The binder, a nanobody, covered a mixed surface on a phosphohydrolase from Bacillales: strands bearing aromatic, aliphatic and lysine side chains, a helical patch rich in glutamate, and loops carrying both acidic and hydrophobic residues. All structures and outcomes here came from computational prediction, and none was tested experimentally.

Target sequence: MKKWDGSAAVVIKEGRLLMVRAKGSSAWSIPSGGIEDNETAKAACCREVWEETGYRVKVESSLFVKKAVKENYDVTTYYFMCTYIGGTIRYHDPDGLIEEVDWKSKEQLHTIELLYPEDAEMLQELLSNEASLY

Starting nanobody: QVKLQESGGGLVQPGESLTLSCAVSVRPRSISEFGWYRQAPGKQREMVASIEGSGKTNYLDSVKGRFTVSRDNTKNTVKLQMNSLKPEDTAIYYCNADRFKFYREYHYWGQGTQVTVSS

A model of the two together, with the target as the first chain:
């Protein structure tokens, strides 16, 4: 069983959630990726947002840790609440895997296919809390 | 895109050594596993050596004690040290890298480098 440790970024701006969709997939997810050697989970979180979207973010808080077993991997993912602080859409993804970046409304989140369906309830709850400020 | 380029192959005599290098276009630390594979004419490609992100190594039984896989600490290269080479080691050697993302493995291959051990 291989180990994989990663970070995922919940980025909400004006009541909308930052999401990405990989090439060859109809499913959407929040930005995420592997933690590299000598890299903190928070640093990886920010780096993955930048690589996948071109946006810069700041980590505000830890949300939770998700554990899963998938494809002979023991997966641990650290989820963070983040704030957008700059940047424009530009792909810096070394794998070239990202096809689309979008800001999804709460209503859209109910209709799109999620790559990680287990995240749906948490993401909708977080969007509801942030959307109440606008 | 991840790109891999092997070098260091050549023609050697039995008992000699070669070092293969694989230049990687992304930081090697973002790779879940590097592997060296070989394919002789008329045979299936076989794994020779691998190194995981954790540093765990795996070897084909016939090369254990003779071959060593390593990652350069500057992290743009992966190497295969081949000692005590035998004619049976003659093959095209391929560098492979596996990335895990989106709950899937993505596999990347180099174009290969020829190693020939003559007698």
């Amino acid at each position: 069983m291989k180990k994989w440790d990663g970070s995922a970024a919940v980025v909400i701006k004006e009541g909308r959630l930052l999401m990405v969709r990989a090439k060859g997939s109809s499913a959407w997810s929040i930005p995420s990726g592997g933690i590299e050697d000598n890299e903190t989970a928070k640093a990886a979180c920010c780096r993955e947002v930048w690589e996948e979207t071109g946006y810069r973010v700041k980590v505000e808080s830890s949300l939770f840790v998700k554990k899963a077993v998938k494809e002979n991997y023991d997966v641990t993912t650290y989820y963070f609440m983040c704030t957008y602080i700059g940047g424009t859409i530009r792909y810096h993804d070394p794998d070239g895997l990202i096809e689309e970046v979008d800001w999804k409304s709460k209503e859209q989140l109910h209709t799109i296919e999620l790559l990680y369906p287990e995240d749906a309830e948490m993401l909708q709850e977080l969007l509801s809390n942030e959307a109440s400020l606008y | 895109q991840v790109k891999l380029q092997e070098s260091g192959g050549g023609l050697v005599q039995p008992g000699e050594s070669l070092t293969l290098s694989c230049a990687v276009s992304v930081r090697p630390r973002s790779i879940s596993e590097f592997g060296w594979y070989r394919q002789a004419p008329g045979k299936q490609r076989e794994m020779v050596a691998s190194i995981e992100g954790s540093g765990k190594t795996n070897y084909l039984d016939s090369v254990k004690g003779r071959f060593t896989v390593s990652r350069d600490n500057t992290k743009n290269t992966v190497k295969l040290q081949m000692n005590s080479l035998k004619p049976e080691d003659t093959a095209i050697y391929y560098c492979n890298a596996d990335r895990f993302k989106f709950y899937r493995e993505y596999h990347y291959w180099g174009q290969g480098t020829q190693v020939t051990v003559s007698s």

Residues were numbered sequentially along each chain, not by an antibody scheme. The nanobody met the target mainly through CDR1 and CDR3. Each variant was built on, and compared with, the best design so far, called the baseline.

## Variant 1: S32A/F100Y

In CDR1, the binder's Ser32 lay against target Tyr73 and hydrogen-bonded to it. In CDR3, Phe100 touched target Trp4, Tyr73 and Val75, and its backbone hydrogen-bonded to Trp4. The double mutant was predicted to bind worse. It could not be placed reliably on the target, so there were no new contacts to interpret, and neither mutation could be singled out.

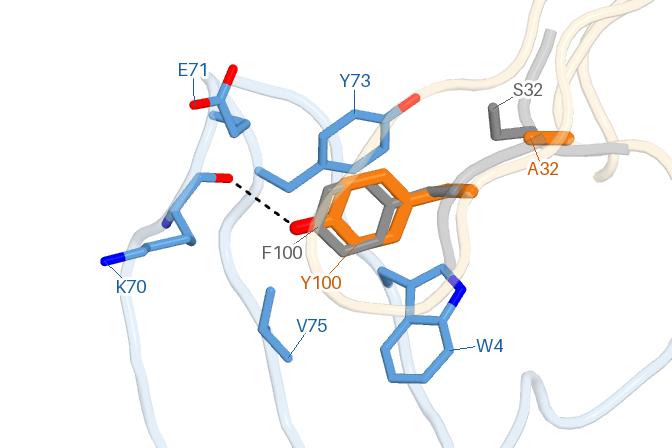
The S32A/F100Y sites near target Trp4, Tyr73 and Val75, with old side chains in gray, new ones in orange and target residues in blue. Dashes in these pictures mark polar contacts in a single prediction; the text goes by what most predictions agree on, which may be fewer bonds.

## Variant 2: F102W

Phe102 of CDR3 sat in a hydrophobic pocket formed by target Ala22, Leu97, Ile98 and Leu115. With tryptophan there, the design ranked lower. The indole reached the same residues, so the contacts did not explain the loss, though the larger ring may have fitted the pocket less comfortably.

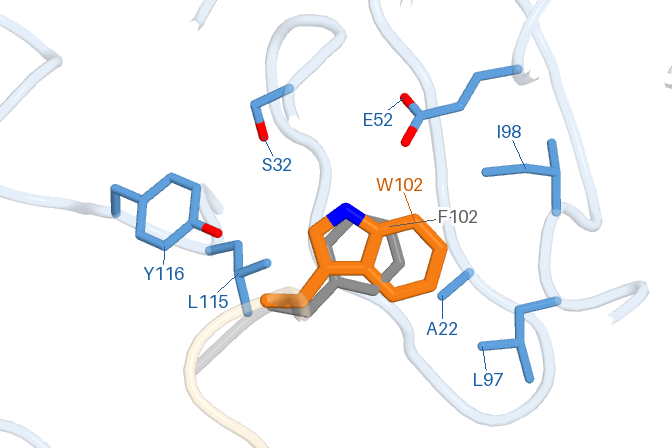
F102W among target Ala22, Leu97, Ile98 and Leu115.

## Variant 3: S30A

The binder's Ser30, in CDR1, only grazed target Glu36. The predicted effect of alanine was positive, and S30A entered the baseline. Ala30 rested against target Pro94, while binder Phe100 gained contact with Glu71 and binder Ser32 lost its hold on Tyr73. A methyl group probably suited the nonpolar proline ring better than a hydroxyl with no steady partner, although the small rearrangement elsewhere could also have contributed.

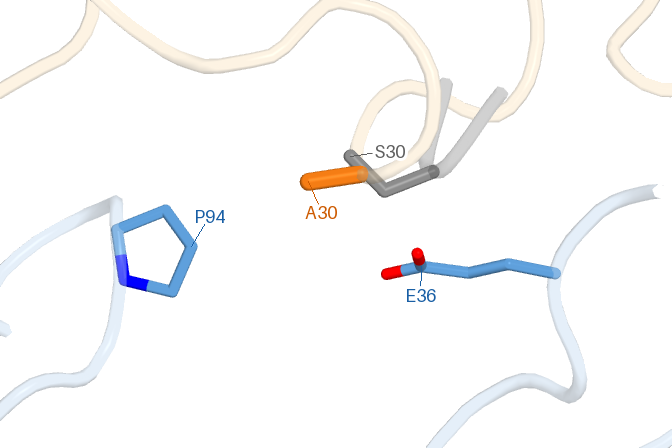
S30A with target Glu36 and Pro94.

## Variant 4: R29Q/E105F

Arg29 of CDR1 leaned on target Glu36. Glu105 of CDR3 formed a salt bridge with target Lys2 and both touched and hydrogen-bonded to Tyr73. Together the mutations left the ranking essentially unchanged, and the baseline stood.

Gln29 still met Glu36, and Phe105 lay against target Glu71 and Tyr73. Binder Phe100 moved toward Lys70, giving up Glu71, Tyr73 and its backbone bond to Trp4, while binder Lys101 gained a hydrogen bond to the backbone of target Ser32. The new contacts may have roughly offset the lost ones.

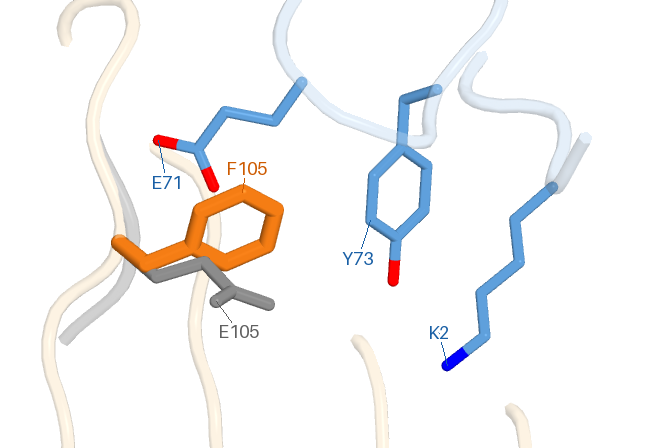
E105F beside target Lys2, Glu71 and Tyr73.

## Variant 5: F100Y

In this baseline, binder Phe100 contacted target Trp4, Glu71, Tyr73 and Val75 and retained its backbone bond to Trp4. Tyrosine was disfavored by the calculation. Tyr100 added a hydrogen bond to the backbone of target Lys70 and lost only the Glu71 contact. In this arrangement, the new bond perhaps failed to repay the cost of taking a hydroxyl out of water.

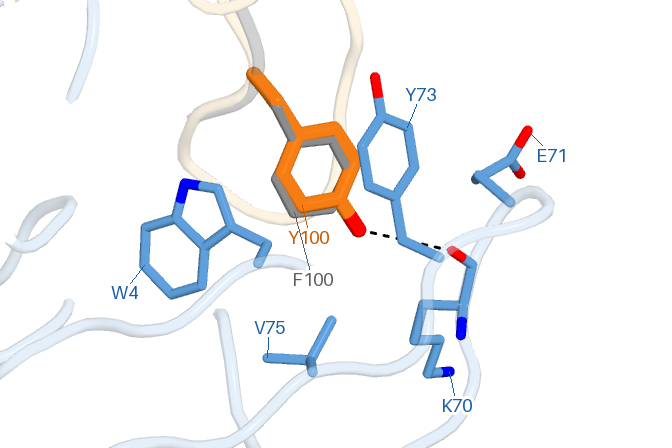
F100Y with target Trp4, Lys70, Glu71, Tyr73 and Val75.

## Variant 6: Y103N/E105F

Tyr103 of CDR3 lay across target Lys70, Val75 and Tyr116, and binder Glu105 still engaged Lys2 and Tyr73. This pair gave a better predicted binder, and both mutations were carried forward alongside S30A.

Asn103 made backbone hydrogen bonds with target Lys70 and Tyr116 and nestled against Leu115 and Tyr116. Phe105 again covered Glu71 and Tyr73, and binder Phe100 again let go of those residues and of its backbone bond to Trp4. Elsewhere, binder Glu33 gained a hydrogen bond to Tyr73, binder Glu52 reached Lys2, and binder Gln1 formed a backbone bond with Asp95.

The smaller residue at 103 may have let the loop settle close enough for its backbone to bond. E105F had brought no net gain alongside R29Q, but Y103N was not tested alone, so the credit belonged to the pair.

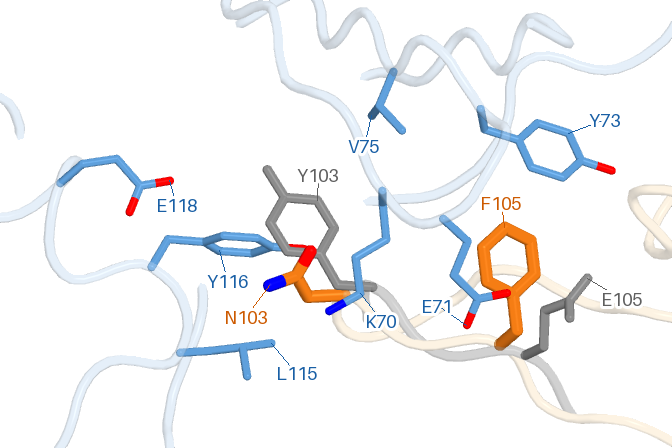
Y103N/E105F with target Lys70, Glu71, Tyr73, Leu115 and Tyr116.

## Variant 7: R29Q/N103D

Binder Arg29 touched target Glu36, while Asn103 held its backbone bonds to Lys70 and Tyr116 and its contact with Leu115. The calculation rated the variant about level with the baseline, which was retained. Gln29 and Asp103 preserved these interactions, and Asp103 added a salt bridge to target Lys70. The shared backbone bonds plausibly mattered more than the charge, unless the mutations masked each other.

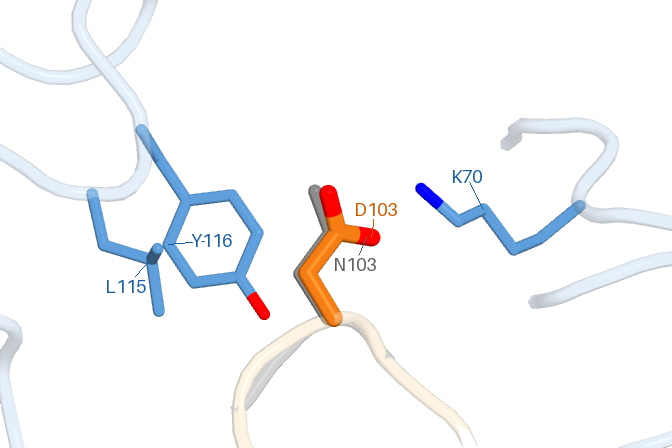
N103D next to target Lys70, Leu115 and Tyr116.

## Variant 8: F100Y

Binder Phe100 now sat against target Trp4, Lys70 and Val75. This time the predicted effect of tyrosine was neutral, and it was not adopted. Tyr100 kept the same neighbors and made no hydrogen bond. The contrast with variant 5 suggested that the cost of the hydroxyl depended on how the rest of CDR3 positioned the ring.

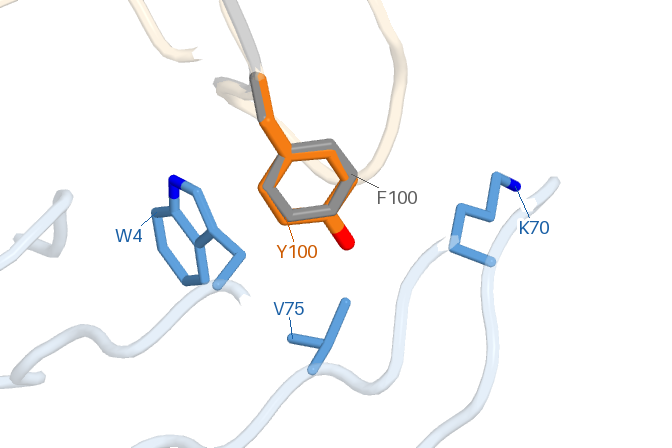
F100Y with target Trp4, Lys70 and Val75.

## Variant 9: S54L/F100Y

Ser54 of CDR2 had no consistent partner on the target, and binder Phe100 touched Trp4, Lys70 and Val75. Predicted binding stayed about the same, as did the baseline. Tyr100 behaved as in variant 8, and Leu54 merely brushed target Asp37. An acidic residue at the rim probably offered leucine little to bury itself against.

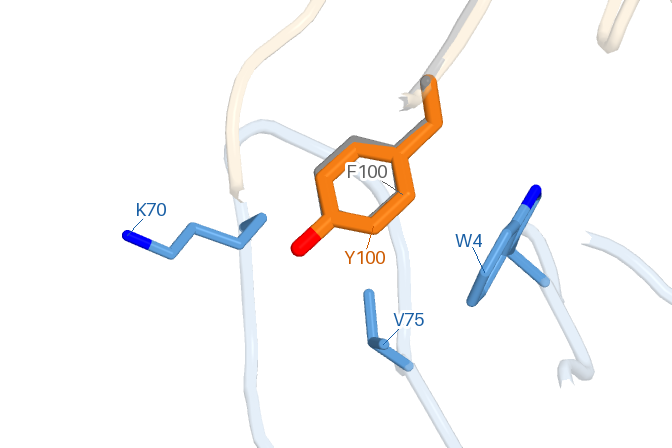
F100Y, from the S54L/F100Y variant, against target Trp4, Lys70 and Val75.

## Variant 10: V26W/E33K

Both sites were in CDR1, where Val26 touched target Pro94, and Glu33 formed a salt bridge with target Lys2 and a hydrogen bond with Tyr73. The variant ranked far lower. Trp26 stayed on Pro94, but Lys33 lost both polar interactions and put a positive charge near Lys2. A new salt bridge from binder Arg71 to target Asp37 did not compensate. Charge repulsion was the likelier cause, though a penalty from the bulky tryptophan could not be excluded.

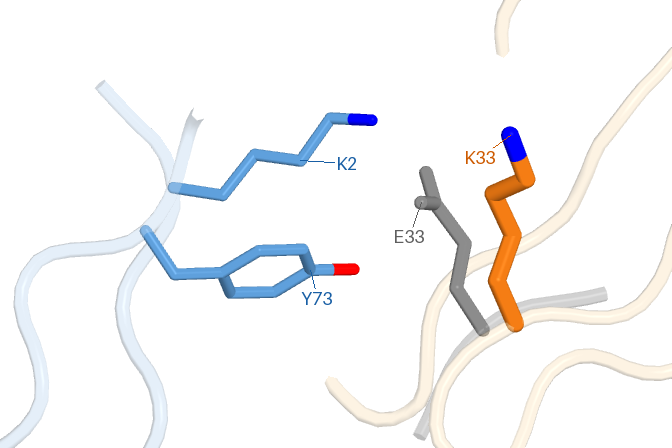
E33K near target Lys2 and Tyr73.

## Variant 11: F102Y

Binder Phe102 was now enclosed by target Val20, Ala22, Leu97, Ile98 and Leu115. Adding a hydroxyl made the design a much poorer predicted binder. Tyr102 lost Val20 and Leu115, and the hydrogen bonds from binder Glu33 to Tyr73 and from binder Lys101 to target Ser32 disappeared. The pocket apparently accommodated neither extra size nor polarity, in keeping with the tryptophan result.

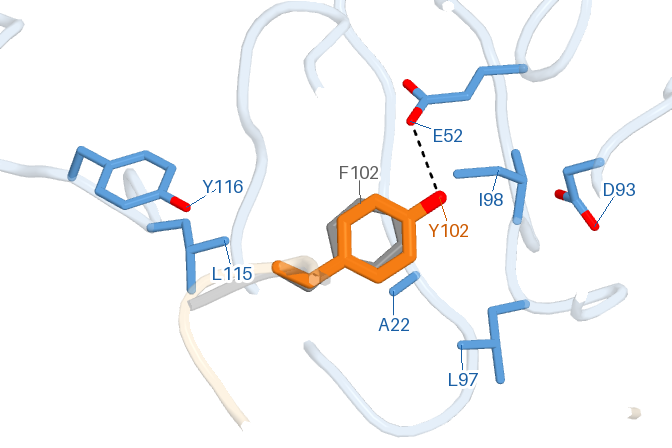
F102Y with target Ala22, Leu97, Ile98 and Leu115.

## Variant 12: F105I/Y106L

In CDR3, Phe105 covered target Glu71 and Tyr73, and Tyr106 rested on Leu97. Replacing both rings with aliphatic side chains made little difference to the ranking, so the baseline was kept. Ile105 and Leu106 met the same partners, with some contacts traded elsewhere, including loss of the bond from binder Glu33 to Tyr73. Nonpolar bulk seemed sufficient at these positions, with no clear need for an aromatic ring.

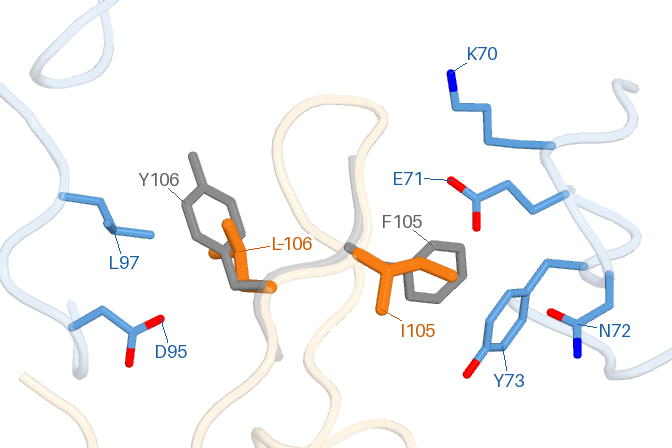
F105I/Y106L beside target Glu71, Tyr73 and Leu97.

## Variant 13: F102D

This mutation replaced the binder's phenyl ring among target Val20, Ala22, Leu97, Ile98 and Leu115 with a carboxylate. The predicted effect was strongly negative. Asp102 scarcely reached Ala22 and Leu115, and the nanobody shifted on the target. Binder Arg29 found salt bridges with target Glu36 and Glu51, but Gln1, Val2 and Val26 came away from target Pro94 and Asp95. A short, charged side chain could not fill the hydrophobic pocket, which likely cost the binder its anchor.

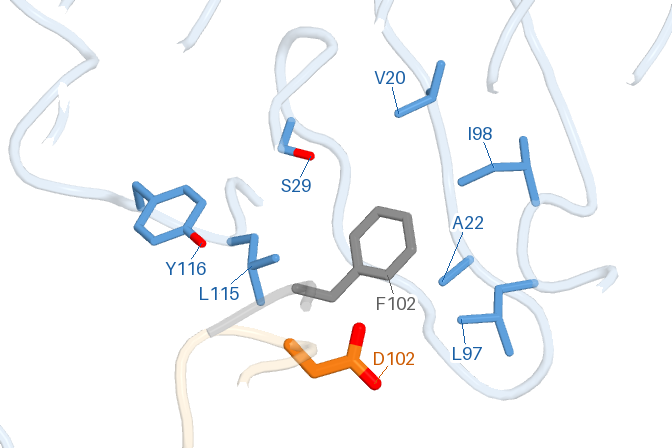
F102D with target Val20, Ala22, Leu97, Ile98 and Leu115.

## Variant 14: R29Y

Arg29 of the binder lay against target Glu36 without forming a salt bridge. The tyrosine variant was predicted to bind worse. Tyr29 kept that contact, and binder Arg71 gained a salt bridge to target Asp37, so the contacts gave no clear explanation. Since glutamine had been tolerated in variants 4 and 7, the stiff ring was a more plausible problem than the missing charge.

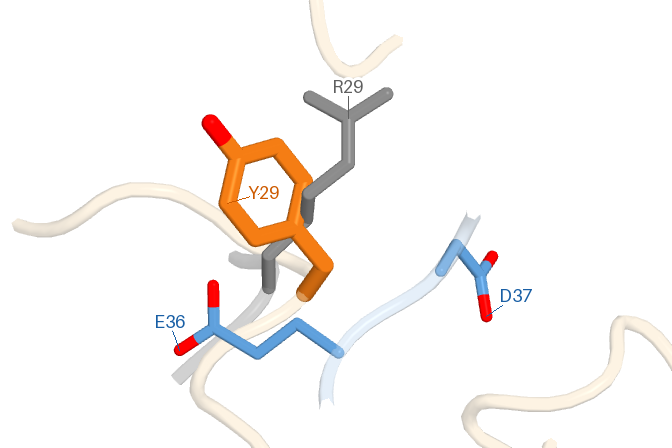
R29Y near target Glu36 and Asp37.

## Variant 15: R99D/Y106R

Arg99 of CDR3 touched target Pro94 and formed a salt bridge with Asp95, while binder Tyr106 lay on Leu97. The calculation heavily disfavored the pair. Asp99 placed a negative charge beside Asp95, which also lost its contacts with binder Gln1 and Val2. Arg106 still reached Leu97. Turning attraction into repulsion probably did much of the damage, but a charge next to the leucine may have added to it.

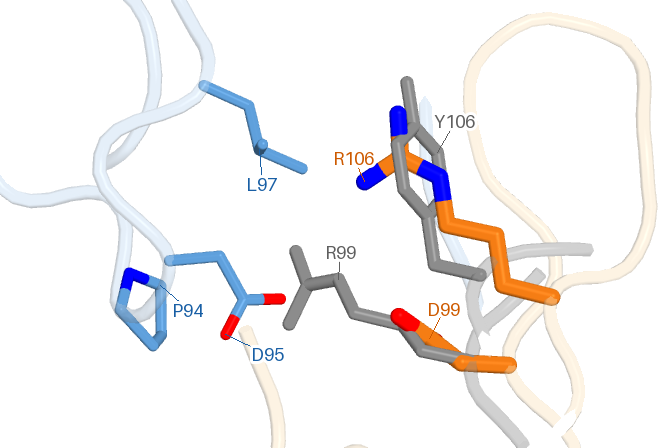
R99D/Y106R with target Pro94, Asp95 and Leu97.

## The resulting design

The best design was variant 6, carrying S30A/Y103N/E105F. It ranked far higher than the starting nanobody, and its interface was predicted with moderate confidence.

Final sequence: QVKLQESGGGLVQPGESLTLSCAVSVRPRAISEFGWYRQAPGKQREMVASIEGSGKTNYLDSVKGRFTVSRDNTKNTVKLQMNSLKPEDTAIYYCNADRFKFNRFYHYWGQGTQVTVSS

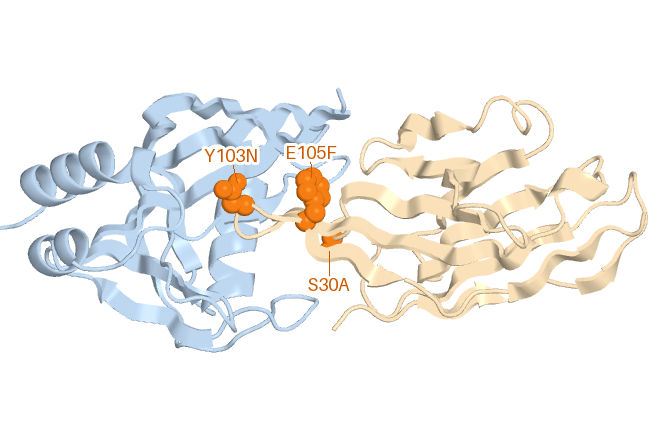
The whole final complex, with the target in pale blue, the binder in pale orange and the side chains that differ from the start as orange spheres.

## What the predictions favored

Above all, the predictions favored phenylalanine at binder position 102, in the pocket of target Val20, Ala22, Leu97, Ile98 and Leu115. Larger, more polar and charged replacements all ranked lower.

Around that anchor, the preferred design matched the target's charges, with binder Glu33 facing Lys2 and Arg99 facing Asp95. Both variants that reversed one of these charges fell sharply, though each carried a second mutation. Binder Lys101 paired with target Glu48 and Glu52, and Arg27 with Glu36 and Glu51, but neither was varied.

The calculation also favored alanine at binder position 30 against Pro94, and a small residue at 103, asparagine or aspartate, with backbone bonds to Lys70 and Tyr116. These accompanied a nonpolar side chain at 105, over target Glu71 and Tyr73, and another at 106 on Leu97, where aromatic and aliphatic residues fared alike. Tyrosine was best avoided at 29, and at 100 it never improved on phenylalanine against target Trp4 and Val75.